Student: I want to learn what makes an antibody Fv better against a flavoprotein from Ktedonobacterales, a member of the family that carries flavin cofactors. The sequence may be only one domain of it.
Target: MTEEITKRVIYHIVCAAPPAQDVQAFVHLAQAAGWDVCLIATPHAKSFIDGQYLEQLTGHPVRSEFKPIGTTDIFPKMDAMVIAPMTLNTTTKWAQGHADTLALSQLCKGLGLGLPIVAAPCITGPFSRHPAFSPSIALLREYGVKVLYDPERYPAPQIVPWPSILEALNAAASYGPAASF
Starting binder, heavy chain (HC) then light chain (LC): VH: DVQLQESGPSLVKPSQTLSLTCSVTGDSIAEGVYSWIRKFPGNRLEYMGFVFDGDITLYNPSLKSRISITRDTSKNQYYLDLNSVTTEDTATYYCANMRRGYWGQGTLVTVSA VL: DIVLTQSPATLSVTPGNSVSLSCRASQSILYSQHWYQQKSHESPRLLIKYATQLESGIPSRFSGSGSGTDFTLSINSVETEDFGMYFCQQPFPANRTFGGGTKLEIK

Folding the sequences together gives this model.
């Protein structure tokens, strides 16, 4: 059975923050824009999402763990990434190159491949004032990540709106990181 | 079987703190999102908030200055504290894991002088 | 804040007839809308998730439709066990809100 395989693929990383409960809204928007969406949830984020519904919606299982040795993973290769919501824990670990979870491994791989990546932090309570947060965001931006963080207009437990995240993704994916001069 | 059970006072005086406990059996609260919901006389429901993993909470903005939701995973319990209550806080209070469809039976709390 | 407005407030129906309940959101919530039922002396029960998805164990006479700002719960051939309150709910992270409810009662 063959179907068109020309759709570009986005890996959507979902962390454990309140907006994770609404990630299906982004999936709908991204699919309407022609993206093939593959979801990766951090271990704690699984409690926020309906994995069965998301699998039905995307046509892919929601992943959170590395595959056992000898199993075949049929996630298509990623062309772009979104991480929304992004927690302080993931922000700091990713900026420092930690790759010890599936989500972090893929995020680090995305940076190494020079892929378009959009991040939307949701930092609740005192975590927004943690001294590691701002430097980690600055590092991610230096690495080429488009970080959408607007706590004045969208204070935690909000993130920037899903349509804004998709707009930023589409803009980043139009320029392509391989266009070097 | 998963069971949730609300407990606490059925009568609270105005200006005091309403404190409720949800006891969970058959599931661990350590890995779930657990919420408080209330039903007013006249059948209006209000989502109050949730707790997850100690430092992750969401509170209804109308309650944010008065509400605290906490948990004790060693007892497999989570708690509601609602400060400075008035008669308008009279309601049936439910604890729930809404995503998994687990609800307590509800407990009526009356706020009156 | 997103406000959910349900109509009618009360709906009287003879068992066997079909009904539709309306929910309108003050701004688009795409498909992020759920329907709950609450019978007397019972806890709320999820009927429809994500506007159109029937929850496991819910009778097929219930169905949901709509997207964006306008949502409908339909009950084909109402049964006596269906009387009670029906709530529209949106799980948007900032404020997880319920509509004001529709009471379904026997005519």
């Amino acid at each position: 059975m063959t179907e068109e395989i020309t759709k570009r693929v986005i890996y959507h990383i979902v962390c454990a923050a309140p907006p994770a409960q609404d990630v299906q809204a982004f999936v709908h928007l991204a699919q309407a824009a022609g993206w093939d969406v593959c979801l990766i949830a951090t271990p704690h984020a699984k409690s926020f999402i309906d994995g069965q519904y998301l699998e039905q919606l995307t046509g892919h299982p929601v992943r959170s763990e590395f595959k056992p040795i000898g199993t075949t993973d049929i996630f298509p290769k990623m062309d772009a990434m979104v991480i929304a919501p992004m927690t302080l824990n993931t922000t700091t670990k990713w900026a420092q190159g930690h790759a010890d979870t599936l989500a972090l491994s893929q995020l680090c791989k995305g940076l190494g491949l020079g892929l378009p990546i959009v991040a939307a932090p949701c930092i609740t309570g005192p975590f927004s004032r943690h001294p590691a947060f701002s430097p980690s965001i600055a590092l991610l931006r230096e690495y080429g990540v488009k970080v959408l963080y607007d706590p004045e207009r969208y204070p935690a437990p909000q993130i920037v709106p899903w349509p804004s995240i998709l707009e930023a993704l589409n803009a980043a994916a139009s320029y392509g990181p391989a266009a070097s001069f | 079987d998963v069971q949730l059970q609300e407990s606490g006072p059925s009568l609270v005086k105005p200006s005091q703190t309403l404190s409720l406990t949800c006891s969970v059996t058959g599931d661990s609260i350590a890995e779930g999102v657990y919420s408080w919901i209330r039903k007013f006389p006249g059948n209006r429901l209000e989502y109050m908030g949730f707790v997850f993993d100690g430092d992750i909470t969401l509170y209804n903005p109308s309650l944010k200055s008065r509400i605290s939701i906490t948990r004790d995973t060693s007892k497999n319990q989570y708690y509601l504290d609602l400060n400075s209550v008035t008669t308008e806080d009279t309601a049936t209070y439910y604890c729930a894991n809404m995503r998994r469809g687990y609800w307590g039976q509800g407990t009526l709390v009356t706020v009156s002088a | 804040d997103i406000v959910l407005t349900q109509s009618p407030a009360t709906l009287s129906v003879t068992p066997g007839n079909s009904v539709s309940l309306s929910c309108r959101a003050s701004q688009s919530i795409l498909y992020s809308q759920h329907w709950y039922q609450q019978k007397s002396h019972e806890s709320p029960r999820l009927l429809i998730k994500y506007a159109t998805q029937l929850e496991s164990g819910i009778p097929s006479r219930f169905s949901g439709s709509g997207s964006g700002t306008d949502f409908t719960l339909s009950i084909n051939s109402v049964e006596t066990e269906d009387f009670g309150m029906y709530f529209c709910q949106q799980p948007f992270p900032a404020n997880r809100t319920f509509g004001g409810g529709t009471k379904l009662e026997i005519k």
How does this design sit?

Tutor: Keep in mind that every structure here, and every gain, loss or tie, is a computer estimate, not a measurement. Numbering runs straight along each chain as shown. In the model, HC covers target P18, H44, S47, F48 and P157, with F50 and F52 of its second CDR on the greasy parts and R99 of its third reaching S47, F48 and I49. LC covers a more polar stretch: S32 hydrogen-bonds to target D22 and Q24, K49 forms a salt bridge with target D50, and Y50 lies against target Q24, D50 and Y53. Each mutant is compared with the working design, meaning the best one so far.

Student: Take a mutant with three changes: L to D at HC position 58, which rests on target P157; S to D at LC position 32; and Y to R at LC position 50. What happens?

Tutor: Predicted affinity falls sharply, so the working design stays as it is. The model finds no dependable placement for any of the three new side chains, so the old contacts can't be counted on. One possible reason is charge: D32 would put a negative group near target D22, which is also negative. The three changes come together, so none can be blamed alone.

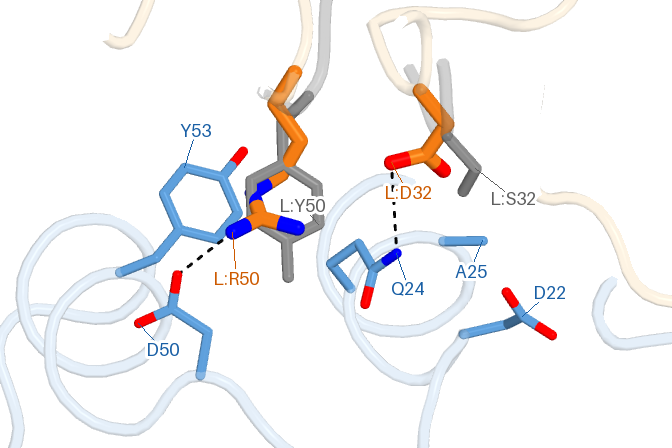
Close-up of Y to R at LC position 50 and S to D at LC position 32, with the old side chains gray, the new ones orange and target D22, Q24, A25, D50 and Y53 blue. These views use one predicted model apiece and draw its polar contacts as dashes; the text counts only contacts that most of the models share.

Student: Now a single change, F to W at HC position 50. This F packs on target P18 and F48. Does a larger aromatic ring work there?

Tutor: It is expected to reduce affinity by a wide margin, and the change is dropped. W50 still touches target P18 and picks up P157, but it loses F48. Elsewhere, HC E31 loses its backbone hydrogen bond to target S47, and LC P93 leaves target P19. Perhaps the bulkier ring forces its neighbours to shift.

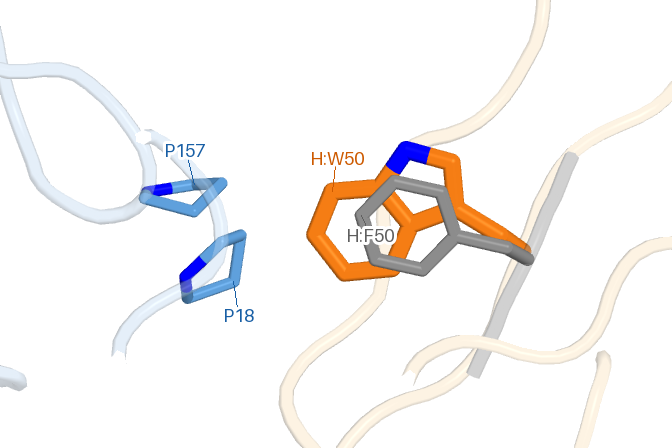
Close-up of F to W at HC position 50, with the old binder laid onto the new pose and target P18 and P157 drawn.

Student: What about Y to F at LC position 50? It removes only a hydroxyl group from a residue that packs on target Q24, D50 and Y53.

Tutor: Small as it is, this change is predicted to diminish binding greatly, and Y50 stays. The model no longer places the residue with confidence. Since the aromatic ring is kept, the likely loss is the polar hydroxyl in a partly polar, charged neighbourhood, though the listed contacts show no hydrogen bond from it.

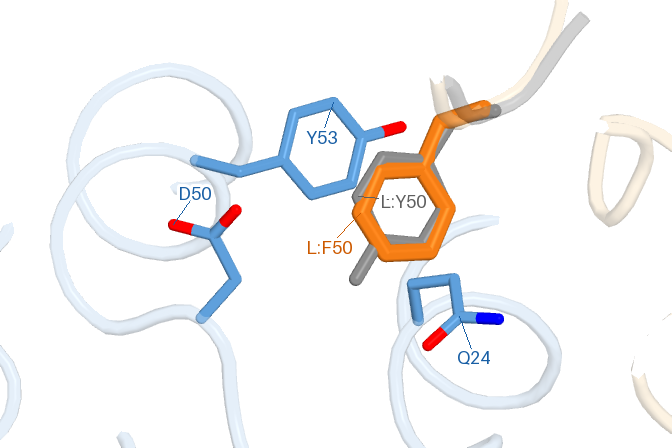
Close-up of Y to F at LC position 50, with target Q24, D50 and Y53 drawn.

Student: The next mutant has V to L at HC position 33, R to K at HC position 100 and A to L at LC position 94. V33 packs on target S47 and F48, while R100 has no steady contact and A94 only grazes P157 and Q158.

Tutor: This one is expected to enhance affinity, and all three changes enter the working design. L33 now reaches target P18 and Q21 as well as F48, K100 rests on S47, and L94 settles on Q158. HC E31 swaps its backbone hydrogen bond to S47 for other hydrogen bonds to S47 and H44, and HC F50 gains P157. LC P93 gives up P18 and P19. Larger greasy side chains at HC 33 and LC 94 plausibly cover more of the surface, but the three effects can't be separated.

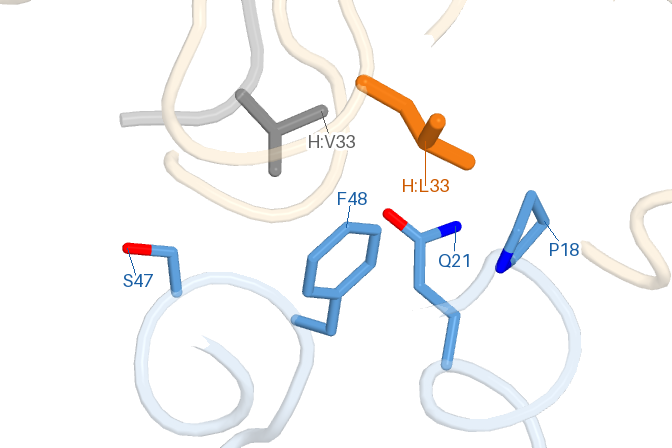
Close-up of V to L at HC position 33, with target P18, Q21, S47 and F48 drawn.

Student: From that working design, try F to M at HC position 52, where F lies on target A17, P18 and F48. M is greasy too.

Tutor: The modelled interaction gets much weaker, so F52 remains. M52 has no reliable position in the model. Both residues are hydrophobic, which suggests that the flat, rigid ring matters here and not greasiness alone.

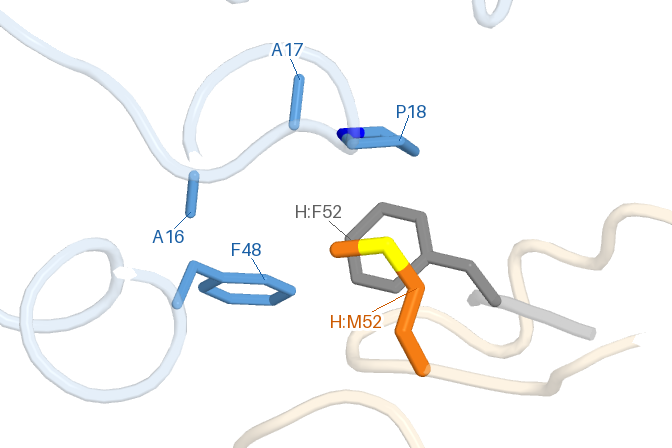
Close-up of F to M at HC position 52, with target A16, A17, P18 and F48 drawn.

Student: G32 in the first HC loop only brushes target S47 and F48. Could G to I at HC position 32 fill some space?

Tutor: No, predicted affinity drops a long way and G32 is kept. I32 makes no steady contact of its own. Around it, HC L33 loses target P18 and E31 returns to a backbone hydrogen bond with S47, giving up its other bonds to S47 and H44. The gains, HC I56 on P18 and LC R96 hydrogen-bonded to Q21, don't make up for this in the prediction. A bulky side chain probably disturbs the loop.

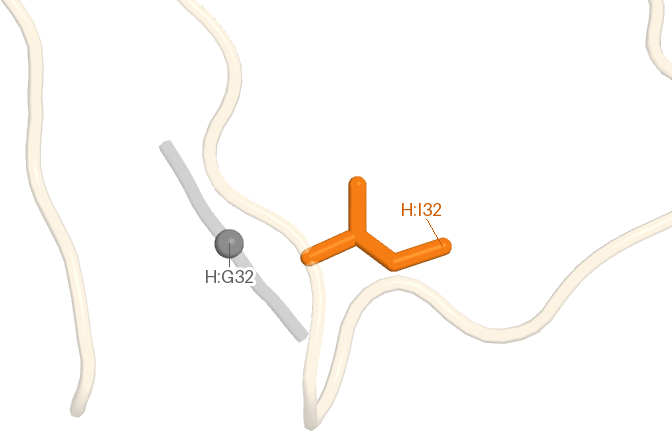
Close-up of G to I at HC position 32, with the old binder laid onto the new pose and no target residue near enough to draw.

Student: Same position, different chemistry: G to R at HC position 32. Does a long, charged side chain do any better?

Tutor: It too is expected to hurt badly, and the working design is unchanged. R32 merely grazes target S47. HC L33 again loses P18, and HC F50 loses P157, while LC P93 regains P18 and LC R96 bonds to Q21. A greasy and a charged replacement both fail in the predictions, so size looks like the shared problem.

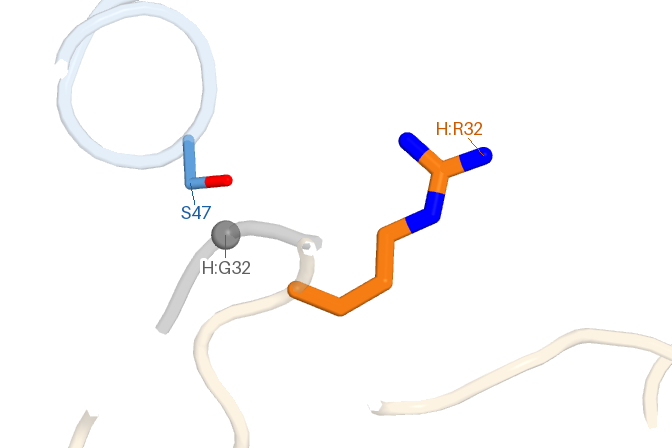
Close-up of G to R at HC position 32, with the old binder laid onto the new pose and target S47 drawn.

Student: Here is another triple mutant: L to F at HC position 33, L to W at HC position 58, and R to T at LC position 96, where R just touches target Q21.

Tutor: Binding is predicted to diminish strongly, and none of the changes is kept. F33 touches the same target residues as L33 did: P18, Q21 and F48. W58, however, barely meets P157, and T96 has no steady contact. HC E31 loses its hydrogen bonds to H44 and S47, and K100 leaves S47, though HC R99 gains a hydrogen bond to the backbone of F48. Extra bulk may be crowding the HC side, but the changes can't be told apart.

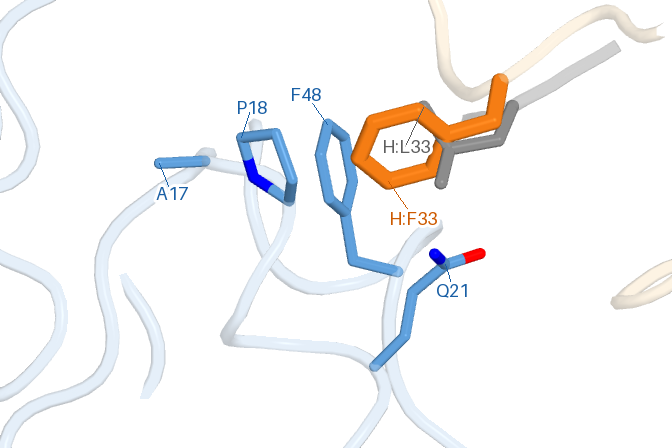
Close-up of L to F at HC position 33, with target A17, P18, Q21 and F48 drawn.

Student: Consider F to Y at HC position 52, I to R at HC position 56 and F to R at LC position 92 together. I56 packs on target T124 and P157, and F92 on D22.

Tutor: The mutant is expected to reduce affinity, so the working design holds. R92 does form a salt bridge with target D22. Against that, Y52 loses A17, R56 only skims A16 and F127, HC L33 loses P18 and HC F50 loses P157. One new charge pair apparently doesn't repay the lost greasy contact, although no single change can be held responsible.

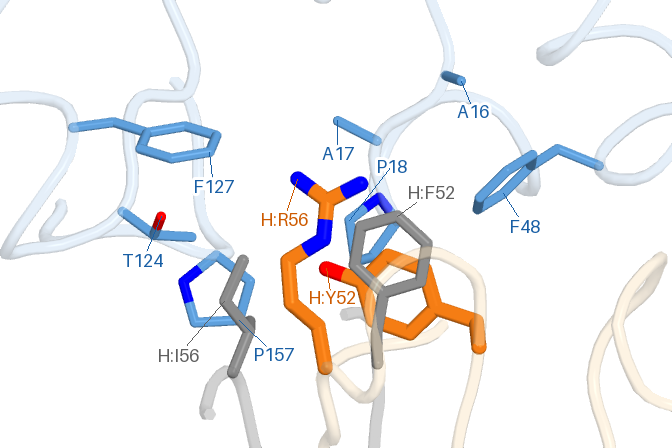
Close-up of F to Y at HC position 52 and I to R at HC position 56, with target A16, A17, P18, F48, T124, F127 and P157 drawn.

Student: What if the charge goes from the third HC loop, with R to L at HC position 99? In the working design, R99 packs on target F48 and I49.

Tutor: That is predicted to boost binding, and L99 joins the working design. It keeps F48 and I49 and adds target Q21. A greasy side chain probably suits F48 and I49 better than a charged one.

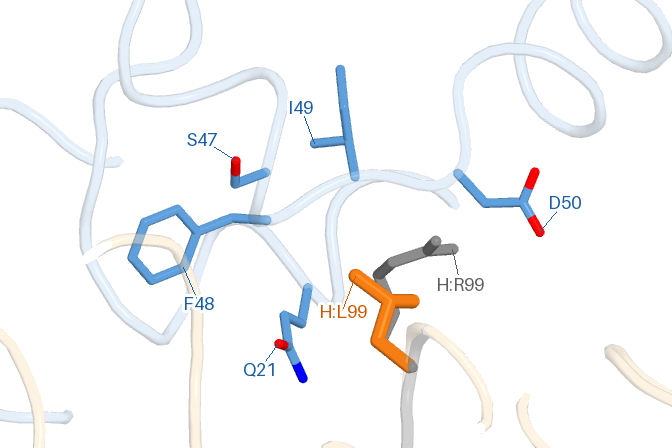
Close-up of R to L at HC position 99, with target Q21, S47, F48, I49 and D50 drawn.

Student: Next, K to Y at LC position 49. It would replace the salt bridge to target D50 with an aromatic ring.

Tutor: The modelled interaction gets far weaker, and K49 stays. Y49 packs on target Y53, but the salt bridge is gone and LC Y50 also loses D50. LC R96 gains a hydrogen bond to Q21. The simplest reading is that the negative D50 wants a positive partner.

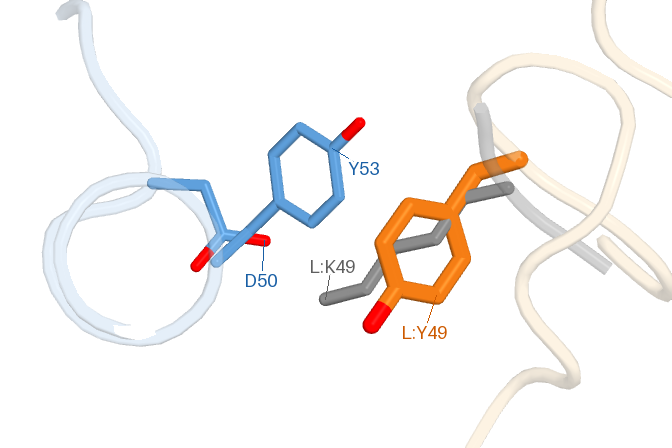
Close-up of K to Y at LC position 49, with target D50 and Y53 drawn.

Student: P93 in the third LC loop now hardly touches target D22. What does P to N at LC position 93 do?

Tutor: It is expected to help, and N93 is carried forward. The contacts explain little: N93 touches D22 as lightly as P93 did. Nearby, LC L94 gains target P157, while HC E31 loses its hydrogen bond to H44.

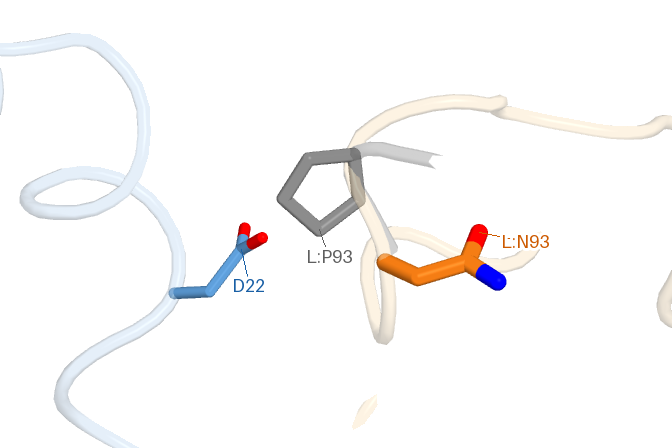
Close-up of P to N at LC position 93, with the old binder laid onto the new pose and target D22 drawn.

Student: Now three at once: F to L at HC position 50, L to S at HC position 99 and K to Y at LC position 49.

Tutor: Predicted affinity plunges, and the working design stands. None of the three new residues is placed with confidence. The mutant puts at risk F50's packing on target P18 and P157, L99's on Q21, F48 and I49, and the K49 salt bridge to D50. K49Y already looked harmful alone; the shares of the other two remain unknown.

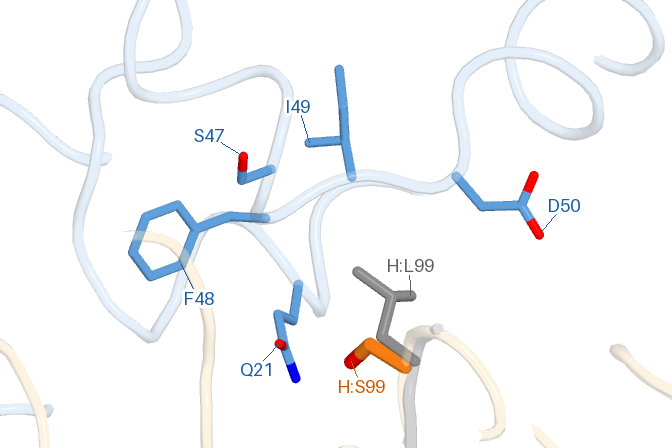
Close-up of L to S at HC position 99, with the mutant laid onto the earlier design's pose and target Q21, S47, F48, I49 and D50 drawn.

Student: Try a subtle one, L to V at LC position 30, where L packs on target A25 and L29.

Tutor: This change is expected to hurt, so L30 is retained. V30 still meets L29 and gains H28, but it loses A25. LC R96 also loses its salt bridge with target D22. The shorter side chain perhaps covers the site less well.

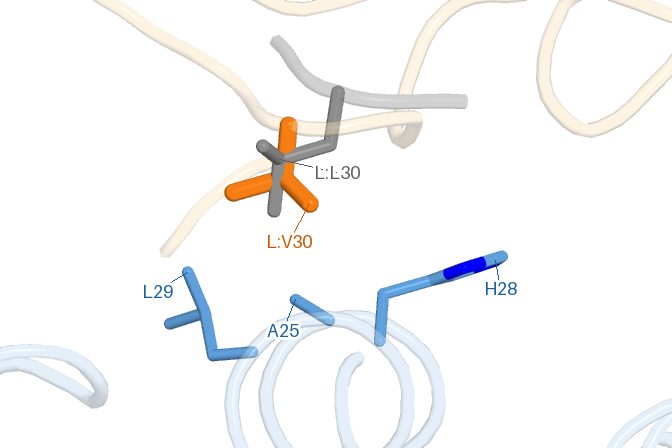
Close-up of L to V at LC position 30, with target A25, H28 and L29 drawn.

Student: How much does the side chain at HC position 99 matter? Test it with L to G.

Tutor: Without it, the modelled interaction weakens, and L99 stays. G99 only brushes target Q21, and the packing on F48 and I49 disappears. That fits the idea that a greasy side chain is useful here.

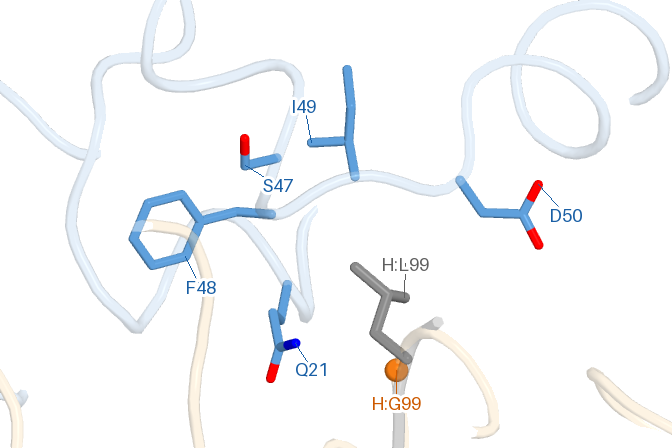
Close-up of L to G at HC position 99, with target Q21, S47, F48, I49 and D50 drawn.

Student: And F to W at LC position 92? F92 now packs on target A25.

Tutor: Predicted affinity is about level, so the change is not adopted. W92 keeps A25 and adds target P163, but LC L30 loses A25 and LC Y50 loses D50. The gains and losses may simply offset each other.

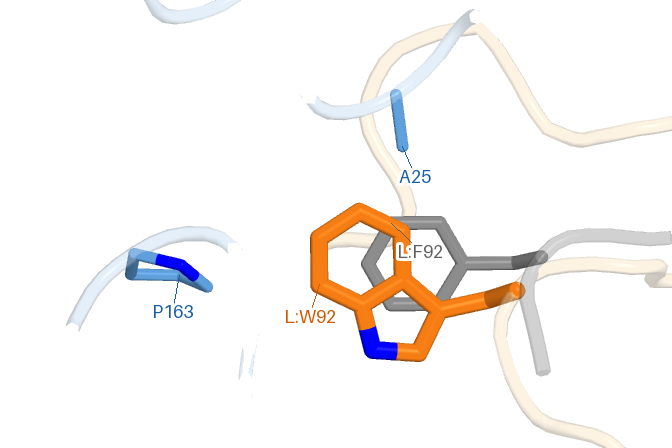
Close-up of F to W at LC position 92, with target A25 and P163 drawn.

Student: Back to HC position 33, with L to Q. Could a polar side chain engage target Q21?

Tutor: It does, with a hydrogen bond, yet the mutant is predicted to bind less well and L33 is kept. Q33 loses target P18 and F48, HC L99 loses Q21, and LC Y50 loses D50. Greasy cover seems worth more here than one hydrogen bond.

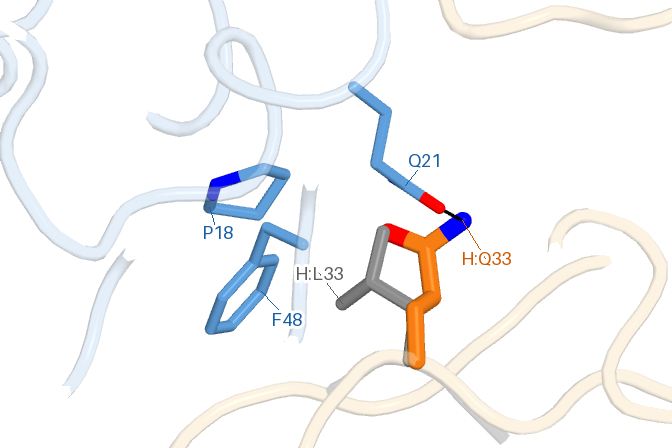
Close-up of L to Q at HC position 33, with target P18, Q21 and F48 drawn.

Student: So which design comes out best, and what does it carry?

Tutor: The best is the working design as it now stands, with V33L, R99L and R100K in HC and P93N and A94L in LC. Its predicted affinity is far above the starting design's.
Final binder, HC then LC: VH: DVQLQESGPSLVKPSQTLSLTCSVTGDSIAEGLYSWIRKFPGNRLEYMGFVFDGDITLYNPSLKSRISITRDTSKNQYYLDLNSVTTEDTATYYCANMLKGYWGQGTLVTVSA VL: DIVLTQSPATLSVTPGNSVSLSCRASQSILYSQHWYQQKSHESPRLLIKYATQLESGIPSRFSGSGSGTDFTLSINSVETEDFGMYFCQQPFNLNRTFGGGTKLEIK

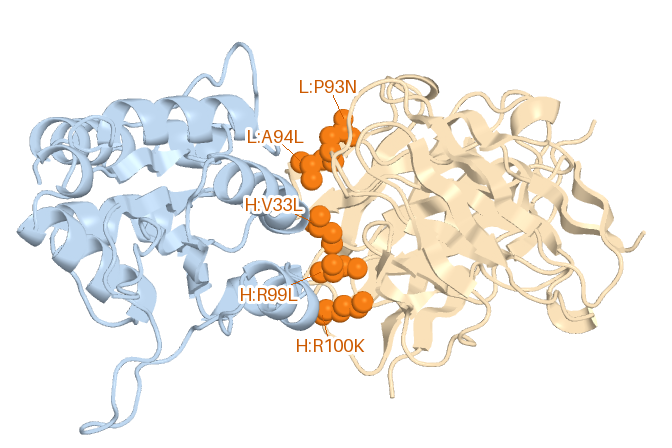
The whole final complex, with the target pale blue, the binder pale orange and the side chains that differ from the start shown as orange spheres.

Student: What does this target want from a binder?

Tutor: The predictions favor a greasy HC face and a more polar LC face. On HC, keep F at 50 and 52, over target P18 and its neighbours; W at 50 and M at 52 each look costly alone. L suits 99, against F48 and I49, better than R or G. At 33, L beats Q, while its edge over V or F is seen only in combined mutants. Leave G at 32, since both larger residues tested there look harmful.

On LC, keep K49 for target D50, Y50 with its hydroxyl, and L30. Position 92 accepts F or W about equally. N at 93 is favored for reasons the contacts don't show, and L at 94 arrives only as part of a helpful trio. Above all, avoid trading greasy contact for a lone polar bond, or adding bulk where the loop is tight. Whether any of these designs really binds is still unknown.